The target is a nuclear transport factor 2 family protein from Micrococcales.

Target sequence: MTNQSLQAWYDNYLATFNAQDLSGLEEFLAPQIYFDWGGDMEDLDGREAFFAFYRIAWQHFTERVRGTVLAADEHHIRALVENTIEVTRDWPDSPLRSYTRGEVIHLKGEMTYTLQDRKITRIA

Starting binder: MSDELREYYKKLLPDDGGSPPSDATLDLLESLYNVIFIERPDGSTVLIILRTKEKIEEIKEKHPDVFAELEARGAEFREI

The predicted pose of the binder on its target:
């Protein structure tokens, strides 16, 4: 798989996420996906935990992600990600962090995706 | 990256109550990865830079004035 082909796949993944299309995300996320938040918060273990979190999260904030593949092969994607979150409703007991209505959060960072059979099994 | 990010970085709280960061500081922030910028409803800001110890020391060595400006404005350098 070339970087250009993987970039197109990754773009489709991000477009599906940005559309808040959880059903469509089943084509991109393995059932056993593990999402490593990288902090003191509990990680998300499994696709259903991922969906349960975002089903609630998108009631409290909007989120838009842009990404560019930096390096890729059939097992890994490393991408530069820009994420903008606008908090539209207080969510003080969120599993990740406390969110206050009116906060705008800008994240720019590298994300590593582990792939198996063209599905993401780990995000870190 | 995006011009939008530079405009948000201009809102980083000044240590003197009014000045945006220098162009050199804005340029460095745009070149860095692993940056979190939070704008709170009251207008206050949080900037967190997450890098290895080696990269943080490289920034201090190669961009000492920028590093000093970021610390004076309350930026947090966190090791990963």
């Amino acid at each position: 798989m070339t970087n250009q082909s993987l970039q197109a796949w990754y773009d489709n993944y991000l477009a599906t996420f940005n559309a808040q299309d959880l059903s469509g995300l089943e084509e991109f996320l393995a059932p056993q996906i593990y999402f490593d938040w990288g902090g003191d918060m509990e990680d998300l273990d499994g696709r259903e935990a991922f969906f349960a979190f975002y089903r609630i999260a998108w009631q409290h904030f909007t989120e838009r992600v842009r990404g560019t593949v930096l390096a890729a092969d059939e097992h890994h994607i490393r991408a530069l990600v820009e994420n903008t979150i606008e908090v539209t409703r207080d969510w003080p007991d969120s599993p990740l962090r406390s969110y206050t209505r009116g906060e705008v959060i800008h994240l720019k960072g590298e994300m590593t995706y582990t792939l198996q059979d063209r599905k993401i099994t780990r995000i870190a | 990256m995006s011009d939008e990010l530079r405009e948000y970085y201009k809102k980083l709280l000044p240590d003197d109550g009014g000045s945006p960061p220098s162009d050199a500081t804005l340029d460095l922030l745009e070149s860095l990865y692993n940056v979190i910028f939070i704008e709170r409803p009251d207008g206050s800001t949080v900037l967190i830079i997450l890098r290895t110890k080696e990269k943080i020391e490289e920034i201090k060595e190669k961009h000492p004035d920028v590093f000093a400006e970021l610390e004076a404005r309350g930026a947090e350098f966190r090791e990963i």

All the structures and binding effects described here were predicted by computer, and none was measured.

## Candidate 1

We begin with S31M, I36G and I38M. The binder's Ser31, in its second helix, grazed the target's Lys108, while Ile36 and Ile38, on its first strand, rested against the target's Leu107 and Ile105. Predicted binding was far weaker than for the starting design, and no reliable complex emerged. Glycine offers no side chain to cover a leucine and favors strands poorly, which may have contributed.

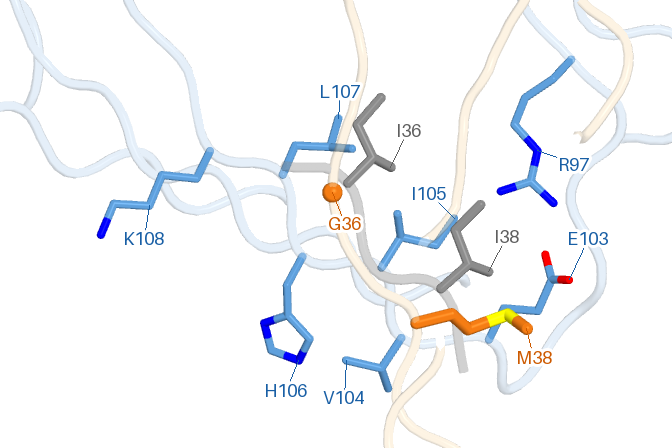
I38M and I36G near the target's Ile105 and Leu107, with old side chains gray, new ones orange and target residues blue. In every panel, a dashed line is a polar contact in that particular model; only those that persist from model to model count as bonds in the text.

## Candidate 2

Next came L5Q and P41S. Leu5, in the binder's first helix, lay against the target's Glu82, His106 and Lys108; Pro41, just past the first strand, met the target's Gly102 and Glu103. The pair was predicted to diminish binding sharply. The binder found no dependable placement, perhaps because both nonpolar contacts had turned polar.

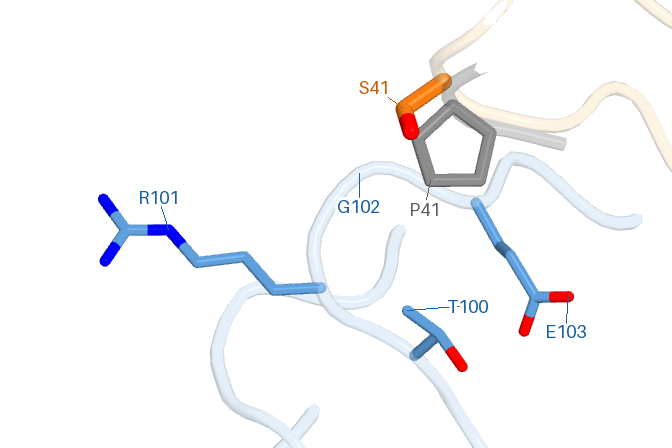
P41S beside the target's Gly102 and Glu103.

## Candidate 3

F37R and R40L both fell on the binder's first strand. Phe37 had paired backbones with the target's His106 and leaned on it, whereas Arg40 only brushed the target's Glu103. Computed binding went down steeply, leaving no trustworthy pose. A flexible, charged arginine may be a poor replacement for a flat ring beside histidine.

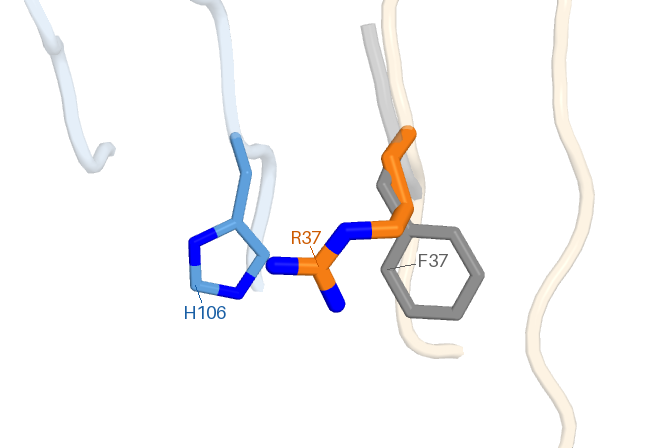
F37R with the target's His106.

## Candidate 4

This candidate combined E30W, V35I and I38E. The binder's Glu30 and Val35 had backbone hydrogen bonds to the target's Lys108, and Ile38 covered the target's Ile105. The result was a large predicted loss, with the docking uncertain. Placing a carboxylate against a hydrophobic isoleucine is one plausible cause.

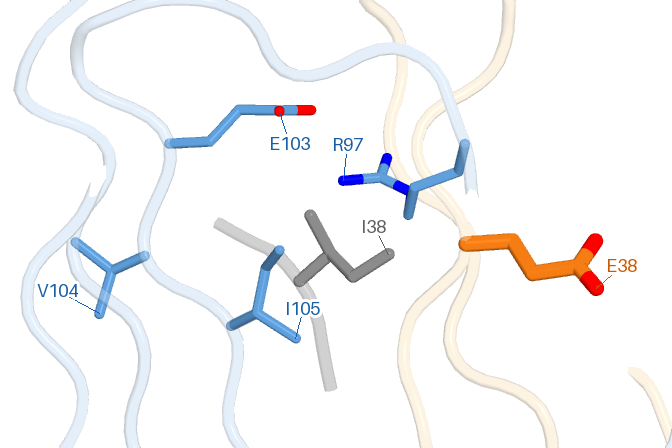
I38E, overlaid on the earlier pose, near the target's Ile105 and Glu103.

## Candidate 5

Here the substitutions were N34Q, V35A and P41H. The binder's Asn34 and Val35 paired with the backbone of the target's Lys108, and Asn34 also hydrogen-bonded to that of Glu110. Pro41 sat against the target's Gly102 and Glu103. The set was predicted to be very damaging. No convincing complex formed, possibly because both ends of the pairing strand were disturbed.

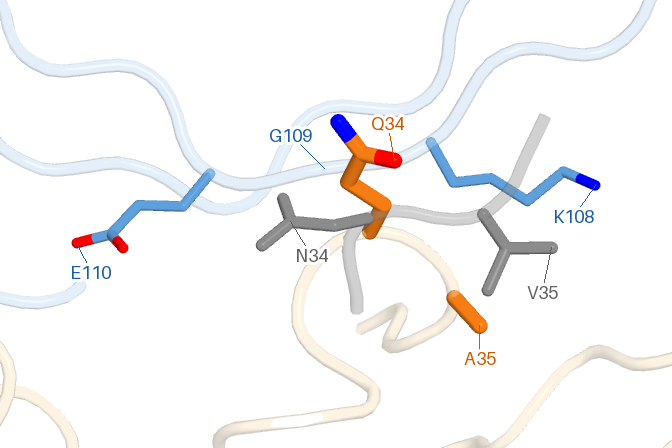
N34Q and V35A alongside the target's Lys108, Gly109 and Glu110.

## Candidate 6

N34D and P41D put acids at the binder positions that had touched the target's Lys108 and Glu110, and its Gly102 and Glu103. Predicted binding was much weaker, without a credible pose. Each aspartate would have landed near a target glutamate, so repulsion is a reasonable guess.

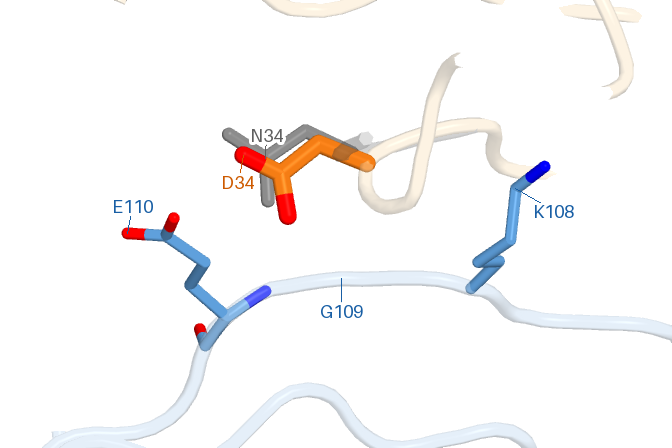
N34D, overlaid on the earlier pose, by the target's Lys108 and Glu110.

## Candidate 7

Now consider S2E and Y8S. The binder's Ser2, in the opening loop, hydrogen-bonded to the target's Arg66, and Tyr8, in the first helix, pressed on the target's His106. Together they were predicted to boost binding, and this became the current lead.

Ser8 kept the contact with His106 and added a hydrogen bond. The binder's Glu39 also gained a hydrogen bond to that histidine and packing against the target's Val104. Glu2, however, sat near the like-charged target Glu82, which the binder's Met1 stopped touching. Better polar pairing around His106 probably outweighed those costs, although neither substitution was tested alone.

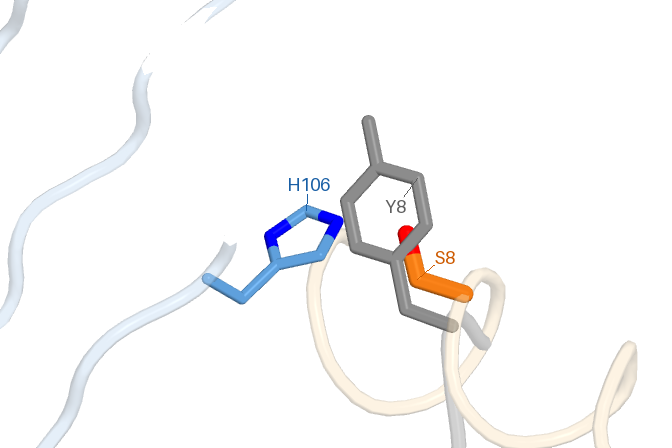
Y8S next to the target's His106.

## Candidate 8

G17A, Y33E and F37I were made on the new lead. The binder's Gly17 had no lasting target contact, loop residue Tyr33 lay on the target's Leu80, and Phe37 on its His106. Computed binding went far down. Ala17 stayed clear, but Glu33 traded the leucine for a likely repulsion from the target's Glu110. Ile37 still met His106, yet the binder's Leu5 and Ser8 lost their hold there.

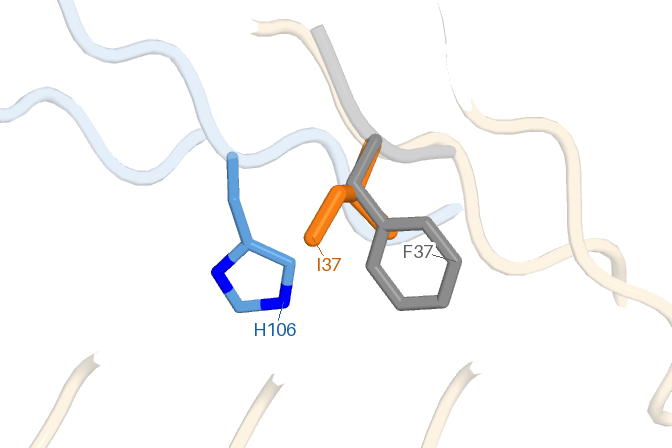
F37I against the target's His106.

## Candidate 9

Y33M was then paired with F37I, again replacing the binder's rings on the target's Leu80 and His106. This gave a predicted loss against the current lead. Met33 touched the target's Leu80 and Glu110 and paired backbones with Gly109. Ile37 kept its contacts and the binder's Leu12 reached His106, but Leu5's packing and Ser8's hydrogen bond there disappeared. The milder drop than in candidate 8 suggests methionine suited position 33 better than glutamate, though G17A was also absent.

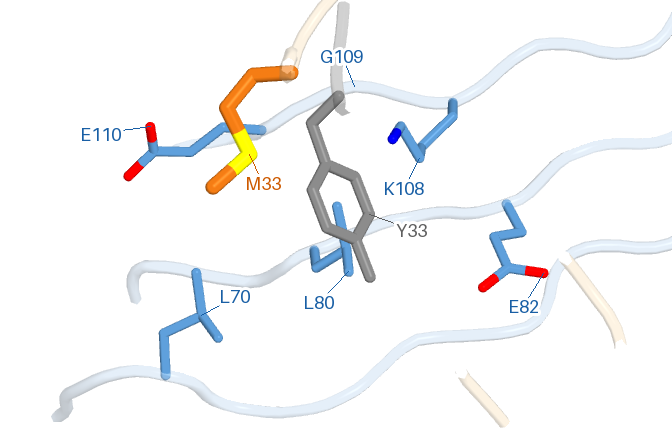
Y33M among the target's Leu80, Gly109 and Glu110.

## Candidate 10

This round brought E2M, E4L and E39Y. The binder's Glu2 was near the target's Glu82, and Glu4 skimmed its Arg64. Glu39, on the first strand, paired with and packed against the target's Val104 while hydrogen-bonding to His106. Predicted binding was weaker. Met2 made no stable contact, Leu4 hardly reached the target's Arg66, and Tyr39 kept only the backbone pairing. Losing Glu39's side-chain contacts may have cost more than removing a repulsion saved.

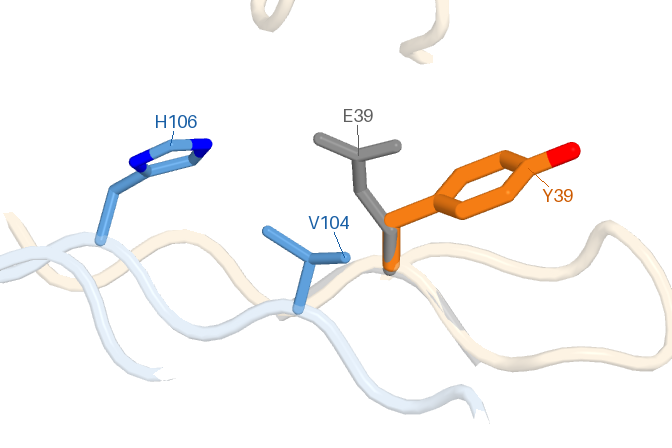
E39Y near the target's Val104 and His106.

## Candidate 11

With E4Y, E39N and P41Y, the binder changed at its faint contact with the target's Arg64, its links to Val104 and His106, and its packing on Gly102 and Glu103. The combination was predicted to diminish binding greatly, and no pose was reliable. That was true of every candidate replacing Pro41, hinting that its rigid ring mattered, though other substitutions always came along.

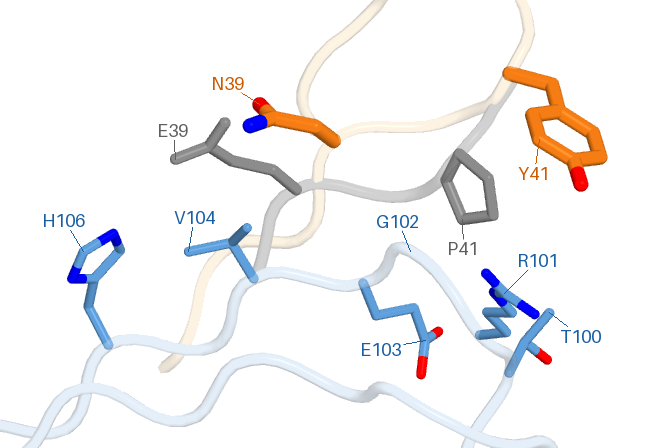
E39N and P41Y beside the target's Gly102, Glu103, Val104 and His106.

## Candidate 12

Next were E30W, F37S and E39N. The binder's Glu30 bonded to the target's Lys108 through backbone, while Phe37 and Glu39 both engaged the target's His106. Computed binding went down. The new residues preserved those interactions, but Asn39 no longer packed against the target's Val104. The binder's Leu5 left His106 and Ser8 lost its hydrogen bond, even as Leu12 moved in. Perhaps Phe37 had helped seat the first helix.

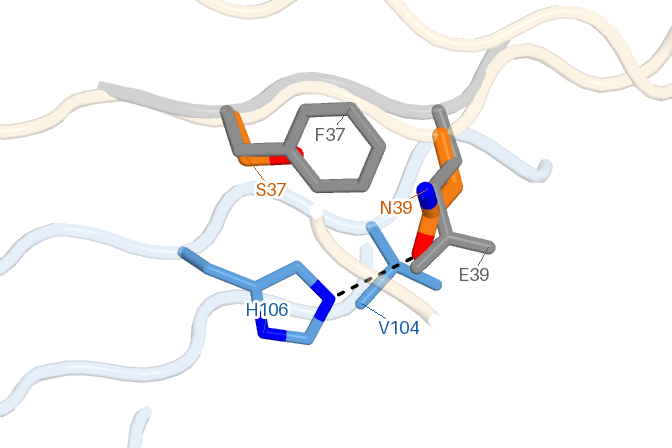
E39N and F37S with the target's Val104 and His106.

## Candidate 13

E2A, F37R and E39N removed the binder's acid near the target's Glu82, its ring on His106, and its glutamate spanning Val104 and His106. A heavy predicted loss followed. Ala2 made no persistent contact, and Asn39 retained only its backbone pairing. Arg37 still touched His106, but the binder's Leu5 and Ser8 let go. The thinning of contacts around that histidine probably explains the drop.

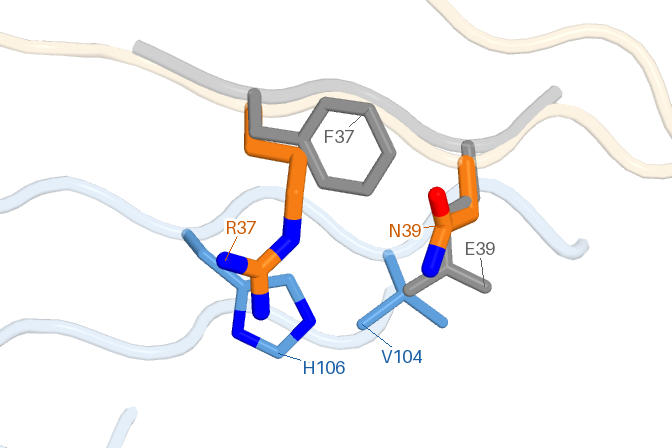
E39N and F37R facing the target's Val104 and His106.

## Candidate 14

L29Y, S31N and Y33D altered the binder's second helix and following loop. Leu29 had a backbone hydrogen bond to the target's Lys108, Ser31 grazed that lysine, and Tyr33 covered the target's Leu80. These were predicted to be severely damaging. Tyr29 scarcely reached Lys108, Asn31 drew clear, and the binder's Glu39 lost its bond to the target's His106. Asp33 sat near the target's Glu110, again suggesting that an acid there was repelled.

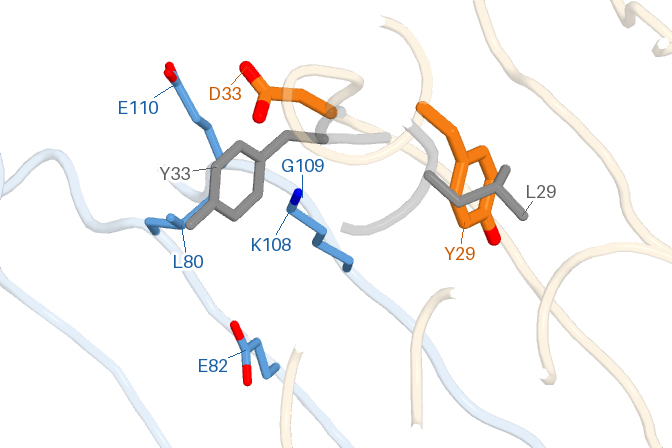
Y33D and L29Y near the target's Leu80, Lys108 and Glu110.

## Candidate 15

Turn now to L5Y, N34G and I80R. In the current lead, Leu5 rested on the target's His106 and Lys108, Asn34 paired backbones with Lys108, and the terminal Ile80 had no regular target contact. Predicted binding was stronger, and this candidate took over as the current lead.

Tyr5 kept the leucine's contacts, reached the target's Glu82, and hydrogen-bonded to its Thr84 and the backbone of Asn83. Gly34 preserved the pairing, and the binder's Arg80 stayed clear. Nearby, the binder's Met1 settled on the target's Leu80 and Glu82, and Glu4 on Arg66. Tyrosine, with a broad ring and a polar tip, seems the likeliest contributor, but it was never isolated.

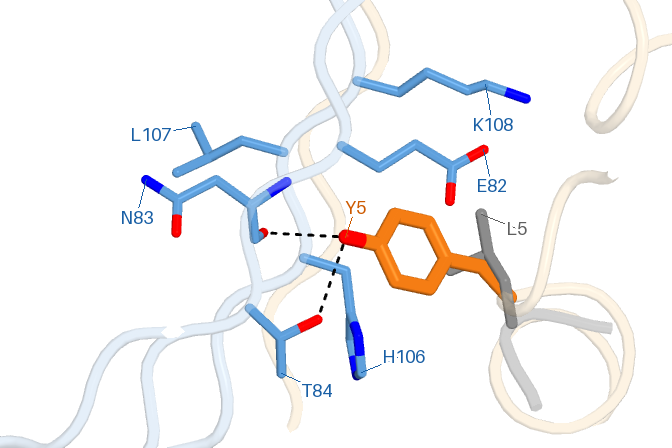
L5Y among the target's Glu82, Asn83, Thr84, His106 and Lys108.

## Candidate 16

Y33M and I49T followed. The binder's Tyr33 now lay against the target's Leu80 and Gly109, while Ile49, on the second strand, made no sustained target contact. Computed binding went down drastically, with no dependable complex. Met33 had docked in candidate 9, so the different background or a fold loosened by Thr49 may have mattered.

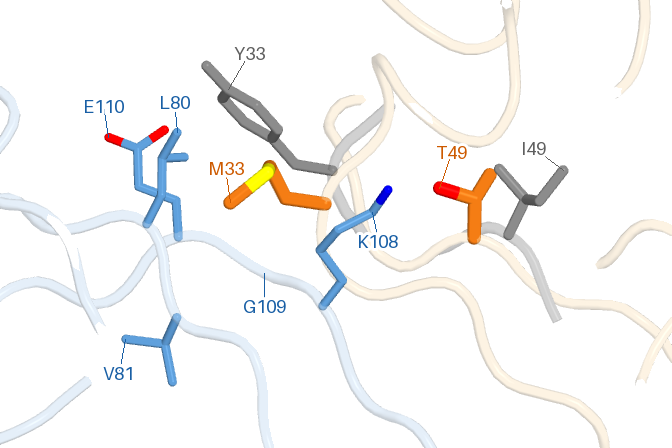
Y33M and I49T, overlaid on the earlier pose, with the target's Leu80, Gly109 and Glu110.

## Candidate 17

Then came D27A, I36L and I49T. Of these binder residues, only Ile36 consistently touched the target, at Leu107. Predicted binding was far weaker than for the current lead. Leu36 reached both Leu107 and the target's Ile105, but the binder shifted. Its Tyr5 lost the bond to the target's Asn83 and found Leu80 and Gly109. Ala27 and Thr49 remained off the interface, so any effect of theirs was presumably indirect.

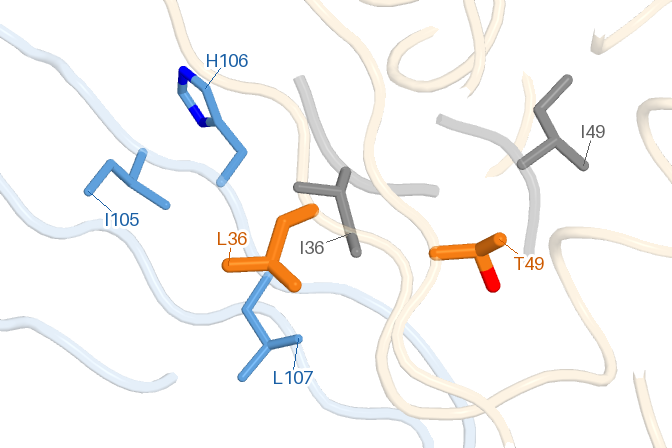
I36L and I49T, with the target's Ile105 and Leu107.

## Candidate 18

Here we have I36L, F37I and I56L. The binder's Ile36 and Phe37 met the target's Leu107 and His106; Ile56, in the third helix, had no steady partner on the target. The trio was predicted to diminish binding. Leu36 added the target's Ile105, Ile37 kept its contacts, and Leu56 stayed away. However, the binder's Tyr5 lost its bonds to the target's Asn83 and Thr84, suggesting that the strand substitutions had nudged the first helix.

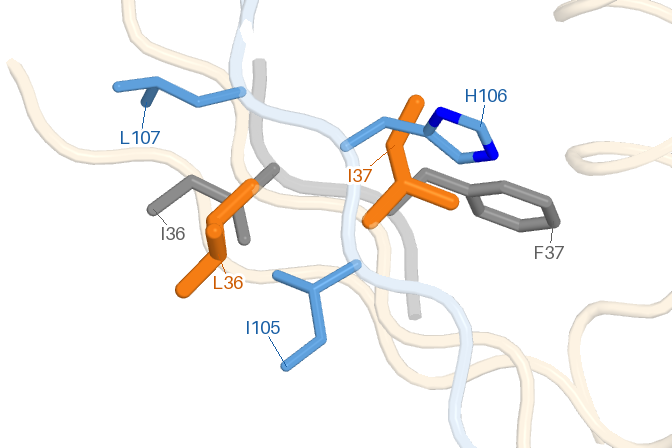
F37I and I36L along the target's Ile105, His106 and Leu107.

## What the predictions favor

Candidate 15 was the best overall, carrying S2E, L5Y, Y8S, N34G and I80R. Its predicted binding was far stronger than the starting design's, and its interface was modelled with confidence.

Final binder: MEDEYRESYKKLLPDDGGSPPSDATLDLLESLYGVIFIERPDGSTVLIILRTKEKIEEIKEKHPDVFAELEARGAEFRER

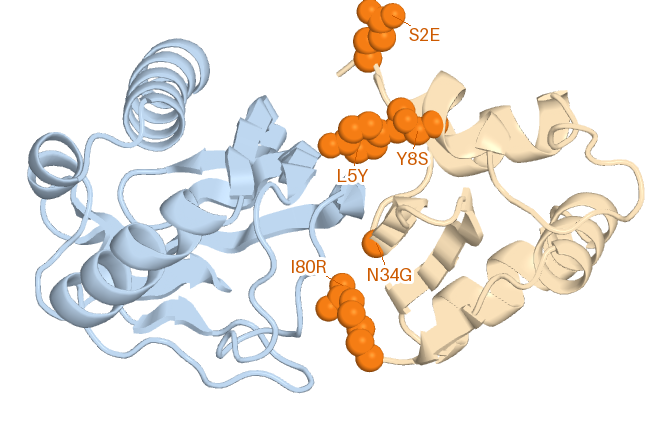
The final complex, with the target pale blue, the binder pale orange and side chains changed from the start as orange spheres.

The predictions favor a binder strand, at positions 34 to 39, that pairs with the target's backbone at Val104, His106 and Lys108. They favor isoleucines at 36 and 38 over the target's Leu107 and Ile105, phenylalanine at 37 and glutamate at 39 beside His106, and proline at 41. The binder's Leu29, Glu30 and Leu32 add backbone hydrogen bonds to Lys108, while Tyr33 covers the target's Leu80.

On the first helix, the favored residues are a tyrosine at 5, reaching the target's Asn83 and Thr84, and a small polar serine at 8, bonding to His106. Salt bridges complete the modelled interface, joining the binder's Asp3, Glu4 and Arg40 to the target's Lys108, Arg66 and Glu103, respectively.

The predictions argue against acids at binder positions 33, 34, 38 and 41, against replacing Phe37 or Pro41, and against threonine at 49. Since substitutions always came in groups, each preference remains an inference.